# Designing a minibinder for a DUF59 protein from Rhodoplanes

A tryptophan in a loop, with several leucines nearby, marks the binding site on our target, a DUF59 domain-containing protein from Rhodoplanes. Its partner is a helical minibinder of 67 residues. All structures and binding effects here are computed estimates that experiments would still have to confirm.

Target sequence: MDDPHLLMALKDVLDPALGINIVDLGLVERARWTADGIEVEIALPPQCPASTPLLEQTRAVLDRRFPEARAIRIVRTERPWSLDRLTGPGLLALGSTDDDSDDPEPTIEASVLEAPGRSH

Starting binder: SIEERIRRSREVLEKINEIVENGVSYKEARKIIKELKKEYPGENFKRLIRFMKKIAKMQGRPFPLLN

The tryptophan is target W81. The binder's third helix lies against it and against target L18, L25 and L94, while the first helix meets target L83, L91 and L92. Mutations always refer to the binder. Each mutant is built from, and compared with, the best design so far, called the working design.

## The third helix and its neighbours

We begin with L48->M, at a third-helix leucine that rests on target L94. The mutant is expected to be a much stronger binder and becomes the working design. Methionine keeps the L94 contact, while binder S9 reaches target L91 and binder N44 forms a backbone hydrogen bond with target G95. Binder R47 trades a hydrogen bond to the target backbone at L18 for one at S96. The flexible, unbranched side chain may let this whole region settle more closely.

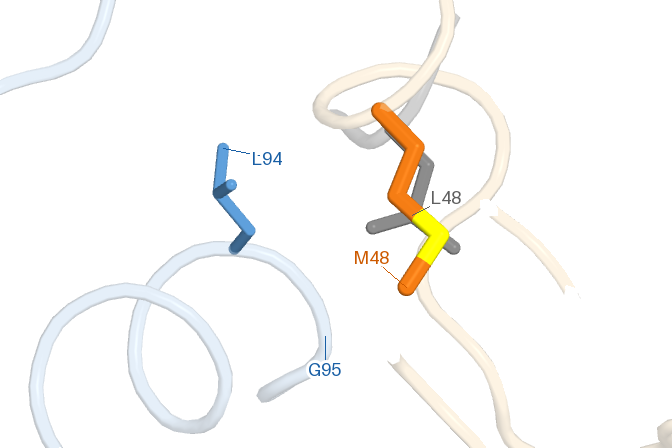
L48->M is shown with the old side chain in gray, the new one in orange, and target L94 and G95 in blue. In every panel, a dashed line is a polar contact in that particular model; the discussion ignores those that don't recur across predictions.

K57->E reverses the charge of a third-helix lysine that grazes target P45 and P46. Predicted binding is essentially unchanged, and the lysine stays. Glutamate only brushes P46, and binder M58 loses a backbone hydrogen bond to target R76. Prolines offer no charged partner, which probably explains the indifference.

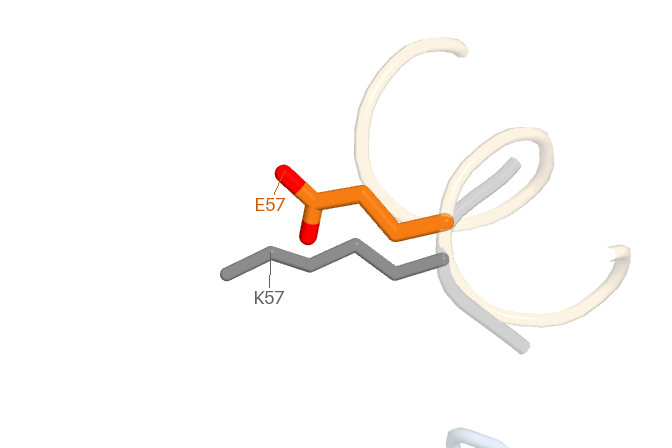
K57->E is shown with no target residue near enough to draw.

The next mutant combines S9->D and R10->K, both at residues touching target L91, with K54->P, at a lysine that forms a salt bridge with target D15. Predicted binding is much weaker, so none is kept. The L91 contacts survive and K10 pairs with target D84, but P54 loses the bridge and only skims target P45. Proline lacks the amide hydrogen that a helix needs, making distortion of the third helix a plausible cause, though the charge placed beside L91 could also contribute.

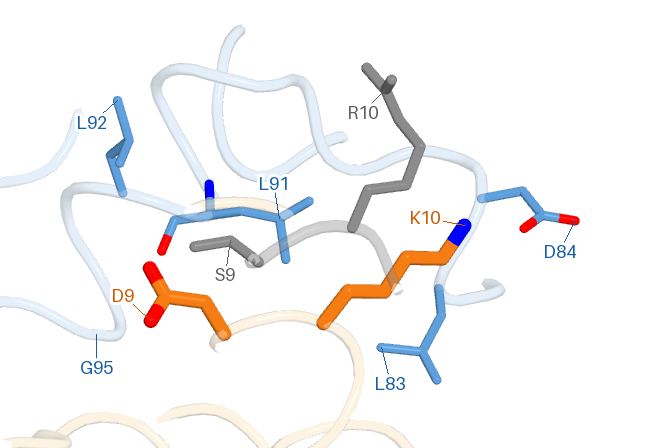
R10->K and S9->D appear with target L83, D84, L91, L92 and G95.

Now consider L13->A, N44->E, M48->A and M52->K. L13 lightly touches target L83, L86, L91 and L94, and the loop residue N44 hydrogen-bonds to target G95 and S96. M48 rests on target L94, while M52 just reaches W81. This is expected to be a much weaker binder and is discarded. It cannot be placed reliably on the target, so its contacts are unknown. Shrinking hydrophobic side chains while adding charges probably undermines the nonpolar binding face.

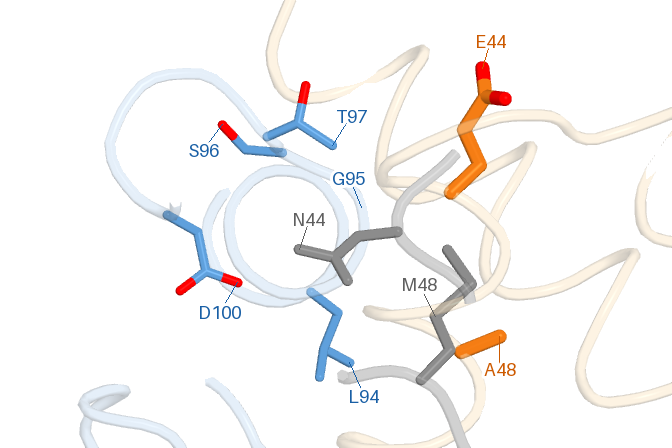
N44->E and M48->A are overlaid on the earlier design's pose, near target L94, G95, S96, T97 and D100.

L13->H alters the same leucine, this time with I55->V, at a contact with target W81, and K57->N, at the fringe of target P45 and P46. Predicted binding is far weaker, and the working design stands. Again no dependable bound arrangement emerges. A polar histidine may fit poorly among leucines, and valine may cover less of the tryptophan, but we cannot separate the effects.

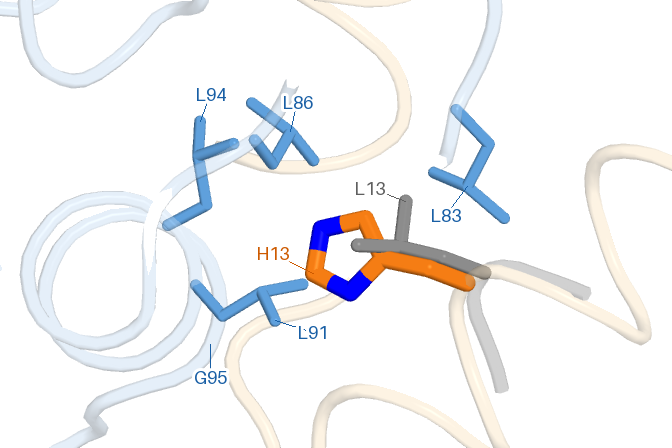
L13->H is shown among target L83, L86, L91, L94 and G95.

I2->P, V20->I and K54->M come together. I2 lies against target L92, V20 has no lasting target contact, and K54 holds the salt bridge to target D15. Predicted binding is stronger, and all three enter the working design. M54 now lies on target L27 and P45, binder R50 gains a hydrogen bond to the backbone of target A17, and P2 only grazes L92. The salt bridge is evidently dispensable. Nonpolar packing at position 54 may more than replace it, although the other mutations could share the credit. Notice too that proline is generally easier to accommodate at the start of a helix than in its middle.

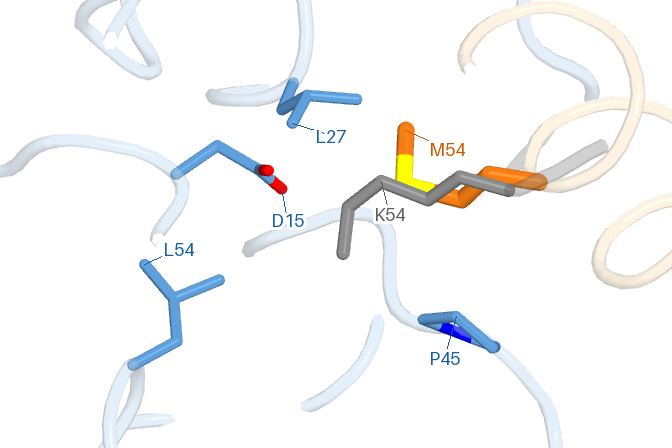
K54->M is shown with the target's D15, L27, P45 and L54.

## Around target L18 and L94

R47->L replaces a third-helix arginine that touches target L94 and hydrogen-bonds to the backbone of A93 and S96. The mutant is expected to be a weaker binder, so arginine remains. Leucine contacts target L18 and L94, but its side chain cannot form hydrogen bonds. Binder S9 also leaves L91, and binder N44 loses its backbone bond to G95. Exposed carbonyls at the end of a target helix probably suit a long, positively charged donor better.

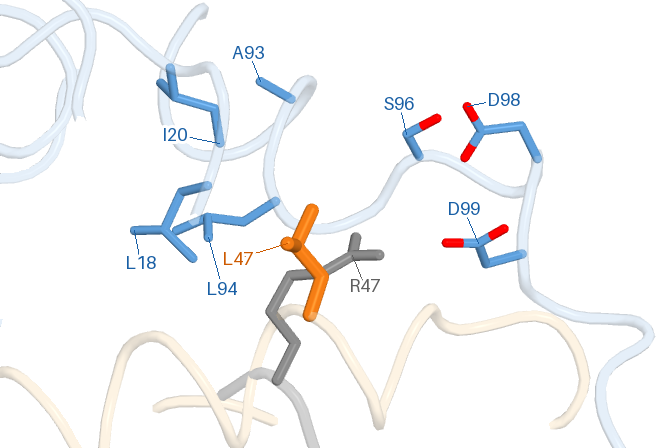
R47->L appears with target residues including L18, A93, L94 and S96.

F51->L changes the third-helix ring that sits among target L18, L25, W81, L86 and L94. Predicted binding becomes much weaker, and phenylalanine is retained. Leucine still meets L18, L86 and L94 but no longer reaches L25 or W81, and neighbouring contacts shift. Because this mutation stands alone, the loss belongs to position 51. Hydrophobicity seems insufficient without the size and shape to fill the pocket.

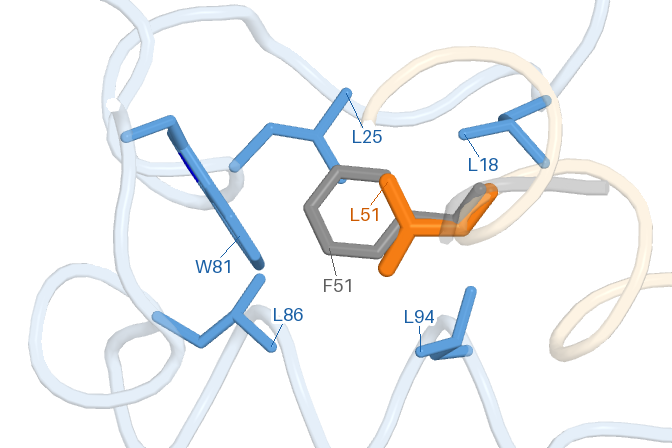
F51->L is shown among target L18, L25, W81, L86 and L94.

G23->K and E43->V alter binder loops, while R47->K changes the arginine bonded to target A93 and S96. G23 makes no consistent target contact, and E43 skims target G95 and T97. The result is weaker predicted binding, and the set is dropped. Lysine preserves the backbone hydrogen bonds and touches target L18 and L94, so the contacts do not explain the loss. Lysine may bond less well than arginine, or the loop may need its flexible glycine.

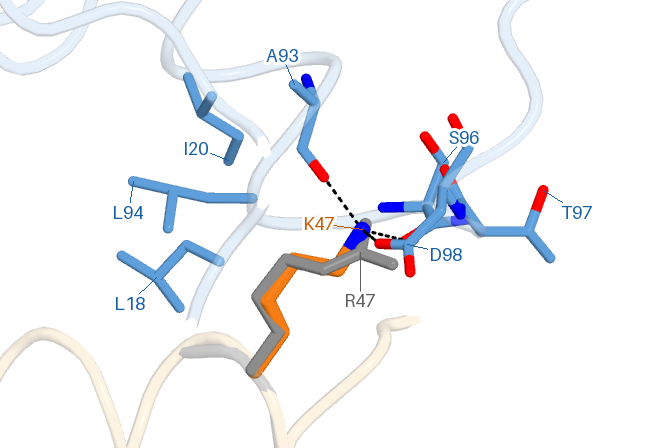
R47->K appears with target residues including L18, A93, L94, S96 and T97.

## The first helix, the loop and the tryptophan face

Take R5->L, E14->D and M52->L. On the first helix, R5 touches target L92 and E14 touches L83, while M52 on the third helix brushes W81. This mutant is expected to be a far weaker binder and is set aside. L5 keeps the L92 contact, but D14 and L52 only graze L83. Binder R10 gains hydrogen bonds to the target backbone, yet binder R47, R50 and M54 lose their links to S96, A17 and L27, respectively. The binder may have shifted at the expense of its third helix.

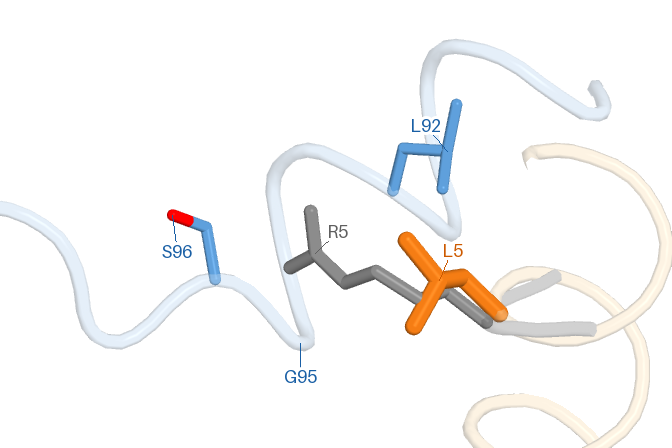
R5->L is shown beside target L92, G95 and S96.

Another mutant carries E4->R, N22->K, E43->M and Q59->R. Neither E4 nor N22 regularly meets the target, E43 lightly touches target G95 and T97, and Q59 hydrogen-bonds to the backbone of W81. It is expected to be a stronger binder, and all four are carried forward. R59 keeps the W81 bond, M43 brushes G95, and binder S9 gains a hydrogen bond to the backbone of target L91. These small changes do not single out a cause. Each mutation makes the binder more positive, which might suit the acidic residues around the site.

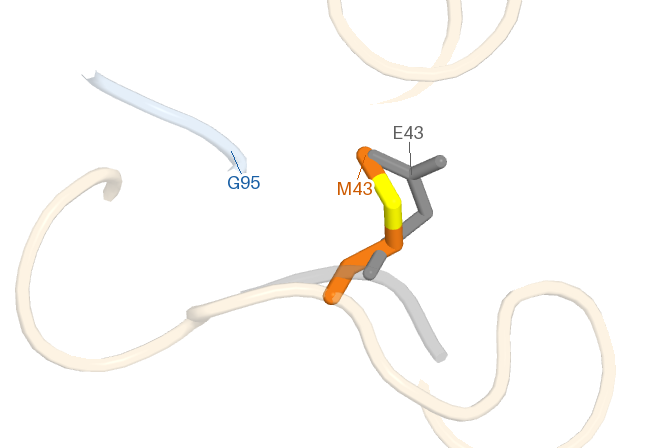
E43->M is shown next to target G95.

R10->Y, R47->K and M58->L all alter interface residues. R10 rests on target L91, R47 bonds to A93 and S96, and M58 covers A43, L44 and P45. Predicted binding is weaker, leaving the working design as it is. Y10 adds contact with target L83 and a hydrogen bond to D84, and L58 keeps the methionine's partners. K47, however, loses the S96 bond, and binder R5 and M54 slip off L92 and P45. Both mutants with lysine at 47 fall behind, suggesting a preference for arginine, though neither isolates it.

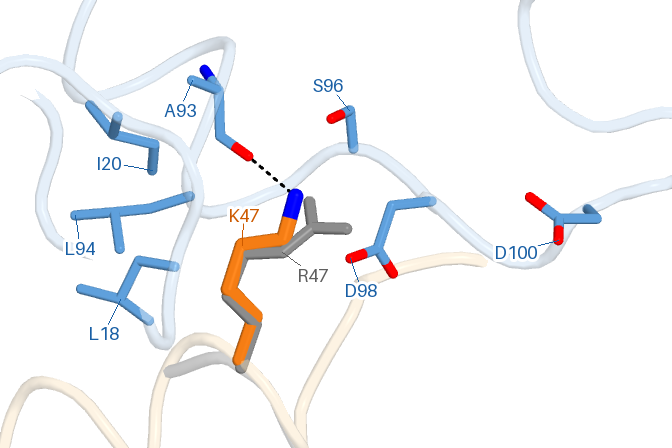
R47->K is shown with target residues including L18, I20, A93, L94 and S96.

R10->Y returns alongside L13->W, M43->S and R50->L. R10 touches target L91, L13 borders the target's leucine cluster, and M43 grazes G95. R50 lies on target L18 and bonds to the backbone of A17. Much weaker predicted binding rules this set out. No trustworthy complex is modelled, so we can only speculate that tryptophan crowds position 13 or that the hydrogen bond from R50 is missed.

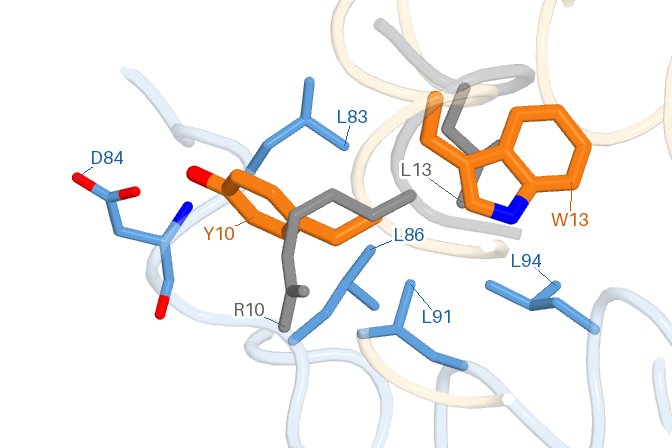
L13->W and R10->Y are superimposed on the earlier design's pose, with target L83, D84, L86, L91 and L94.

Next come I6->F, N17->A, M43->L and F51->Y. I6 sits against target G88, L91 and L92, N17 and M43 lightly touch L83 and G95 respectively, and F51 occupies the pocket beside W81. Predicted binding is far weaker, and nothing is adopted. F6 and Y51 keep their predecessors' partners, and Y51 even adds hydrogen bonds to target W81 and the backbone of L25, while binder S9 loses its bond to L91. The contacts alone do not account for so large a drop. Burying a hydroxyl may cost more than its bonds repay, or a ring at position 6 may be too bulky.

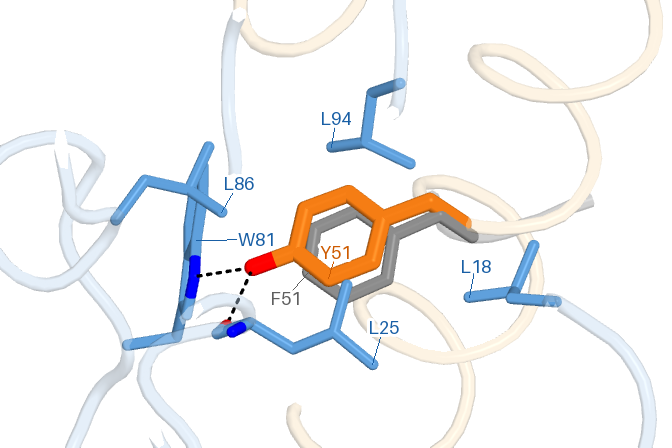
F51->Y appears among target L18, L25, W81, L86 and L94.

## Near target L92 and P45, and along the second helix

R5->M, S9->A and K57->E span both contacting helices. R5 touches target L92, S9 bonds to the backbone of L91, and K57 now rests on P45. Predicted binding stays about level, and the mutations are not kept. M5 touches target L92 and G95, A9 retains contact with L91 without the hydrogen bond, and E57 bonds to target Q47. Either these positions are tolerant or small gains and losses cancel.

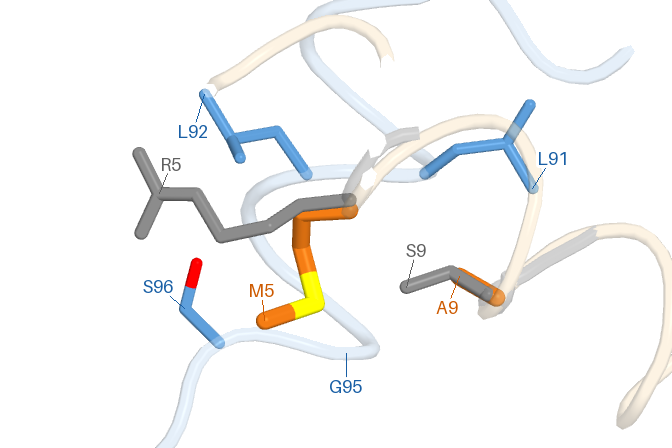
R5->M and S9->A are shown with the old binder overlaid on the new pose, near target L91, L92, G95 and S96.

K57->E is then made alone, replacing the lysine against target P45. The mutant is expected to bind about as well as the working design, which keeps its lysine. Glutamate just reaches target P46, and binder R50 gains some packing against A17. As before, the sign of the charge here seems to matter little.

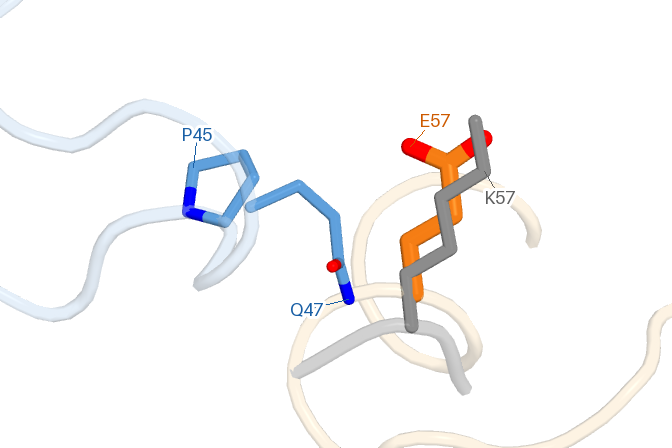
K57->E is shown beside target P45 and Q47.

R8->N and E39->K, at first- and second-helix positions without persistent target contacts, now accompany K57->E at the P45 contact. There is no clear change in predicted binding, so the working design is retained. Here E57 lies against P45 much as lysine does, suggesting that the carbon portion of either side chain can serve.

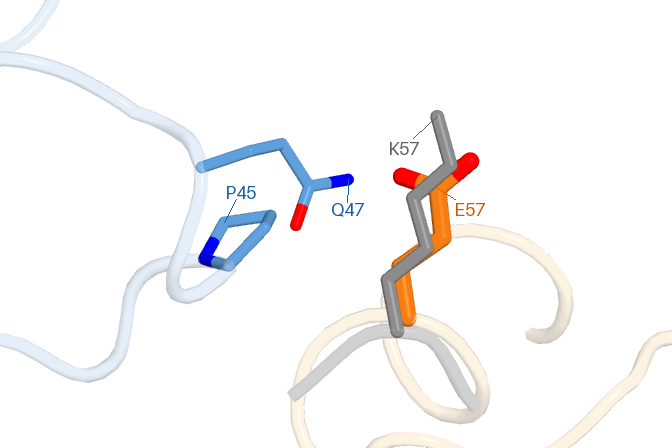
K57->E appears in this combination with target P45 and Q47.

K34->E reverses a charge on the second helix, where the lysine has no regular target partner. Predicted binding is about the same, and lysine stays. Glutamate finds no partner either, though binder R50 again settles against target A17. Together with position 57, this cautions against treating overall positive charge as a general recipe.

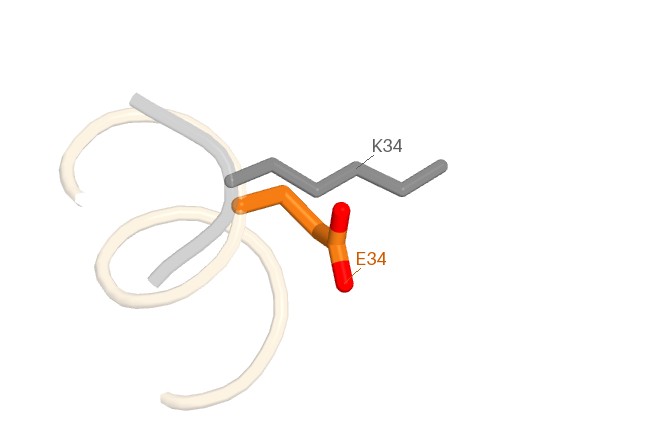
K34->E is shown with no target residue within drawing range.

## The interface as a whole

The best design overall carries I2->P, E4->R, V20->I, N22->K, E43->M, L48->M, K54->M and Q59->R. It is expected to be a much stronger binder than the starting design, and its interface is modelled with confidence.

Final binder: SPERRIRRSREVLEKINEIIEKGVSYKEARKIIKELKKEYPGMNFKRMIRFMKMIAKMRGRPFPLLN

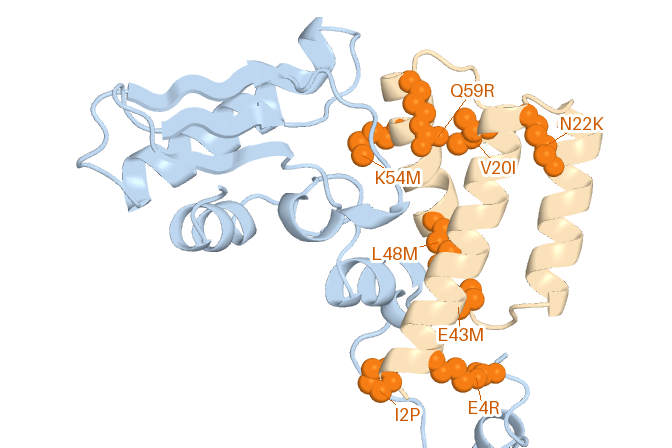
The whole final complex shows the target in pale blue and the binder in pale orange, with side chains that differ from the start as orange spheres.

The predictions favor a hydrophobic third helix centred on phenylalanine at 51, which fills the pocket formed by target L18, L25, W81, L86 and L94. They also favor methionine over leucine at 48, against target L94 and G95, and arginine at 47, bonding to target A93 and S96. Single mutations support each of these choices.

Around that centre, the evidence comes from contacts and combined mutations. Binder M52 and I55 cover target W81, and R59 bonds to its backbone. Binder M54 and M58 give nonpolar cover to target L27 and A43 to P45, while binder N44 and R50 supply hydrogen bonds to the target backbone. On the first helix, I6 and its neighbours lie along target L91 and L92. Leucine is the safest choice at 13, since every mutant that replaces it, always with other mutations, lacks a reliable bound arrangement.

Positions 34 and 57 accept either charge. The predictions argue against shrinking the ring at 51 or removing the hydrogen-bond donor at 47. More tentatively, they argue against proline within the third helix, and against adding charge, a buried hydroxyl or extra bulk where the binder meets the target's leucines and tryptophan.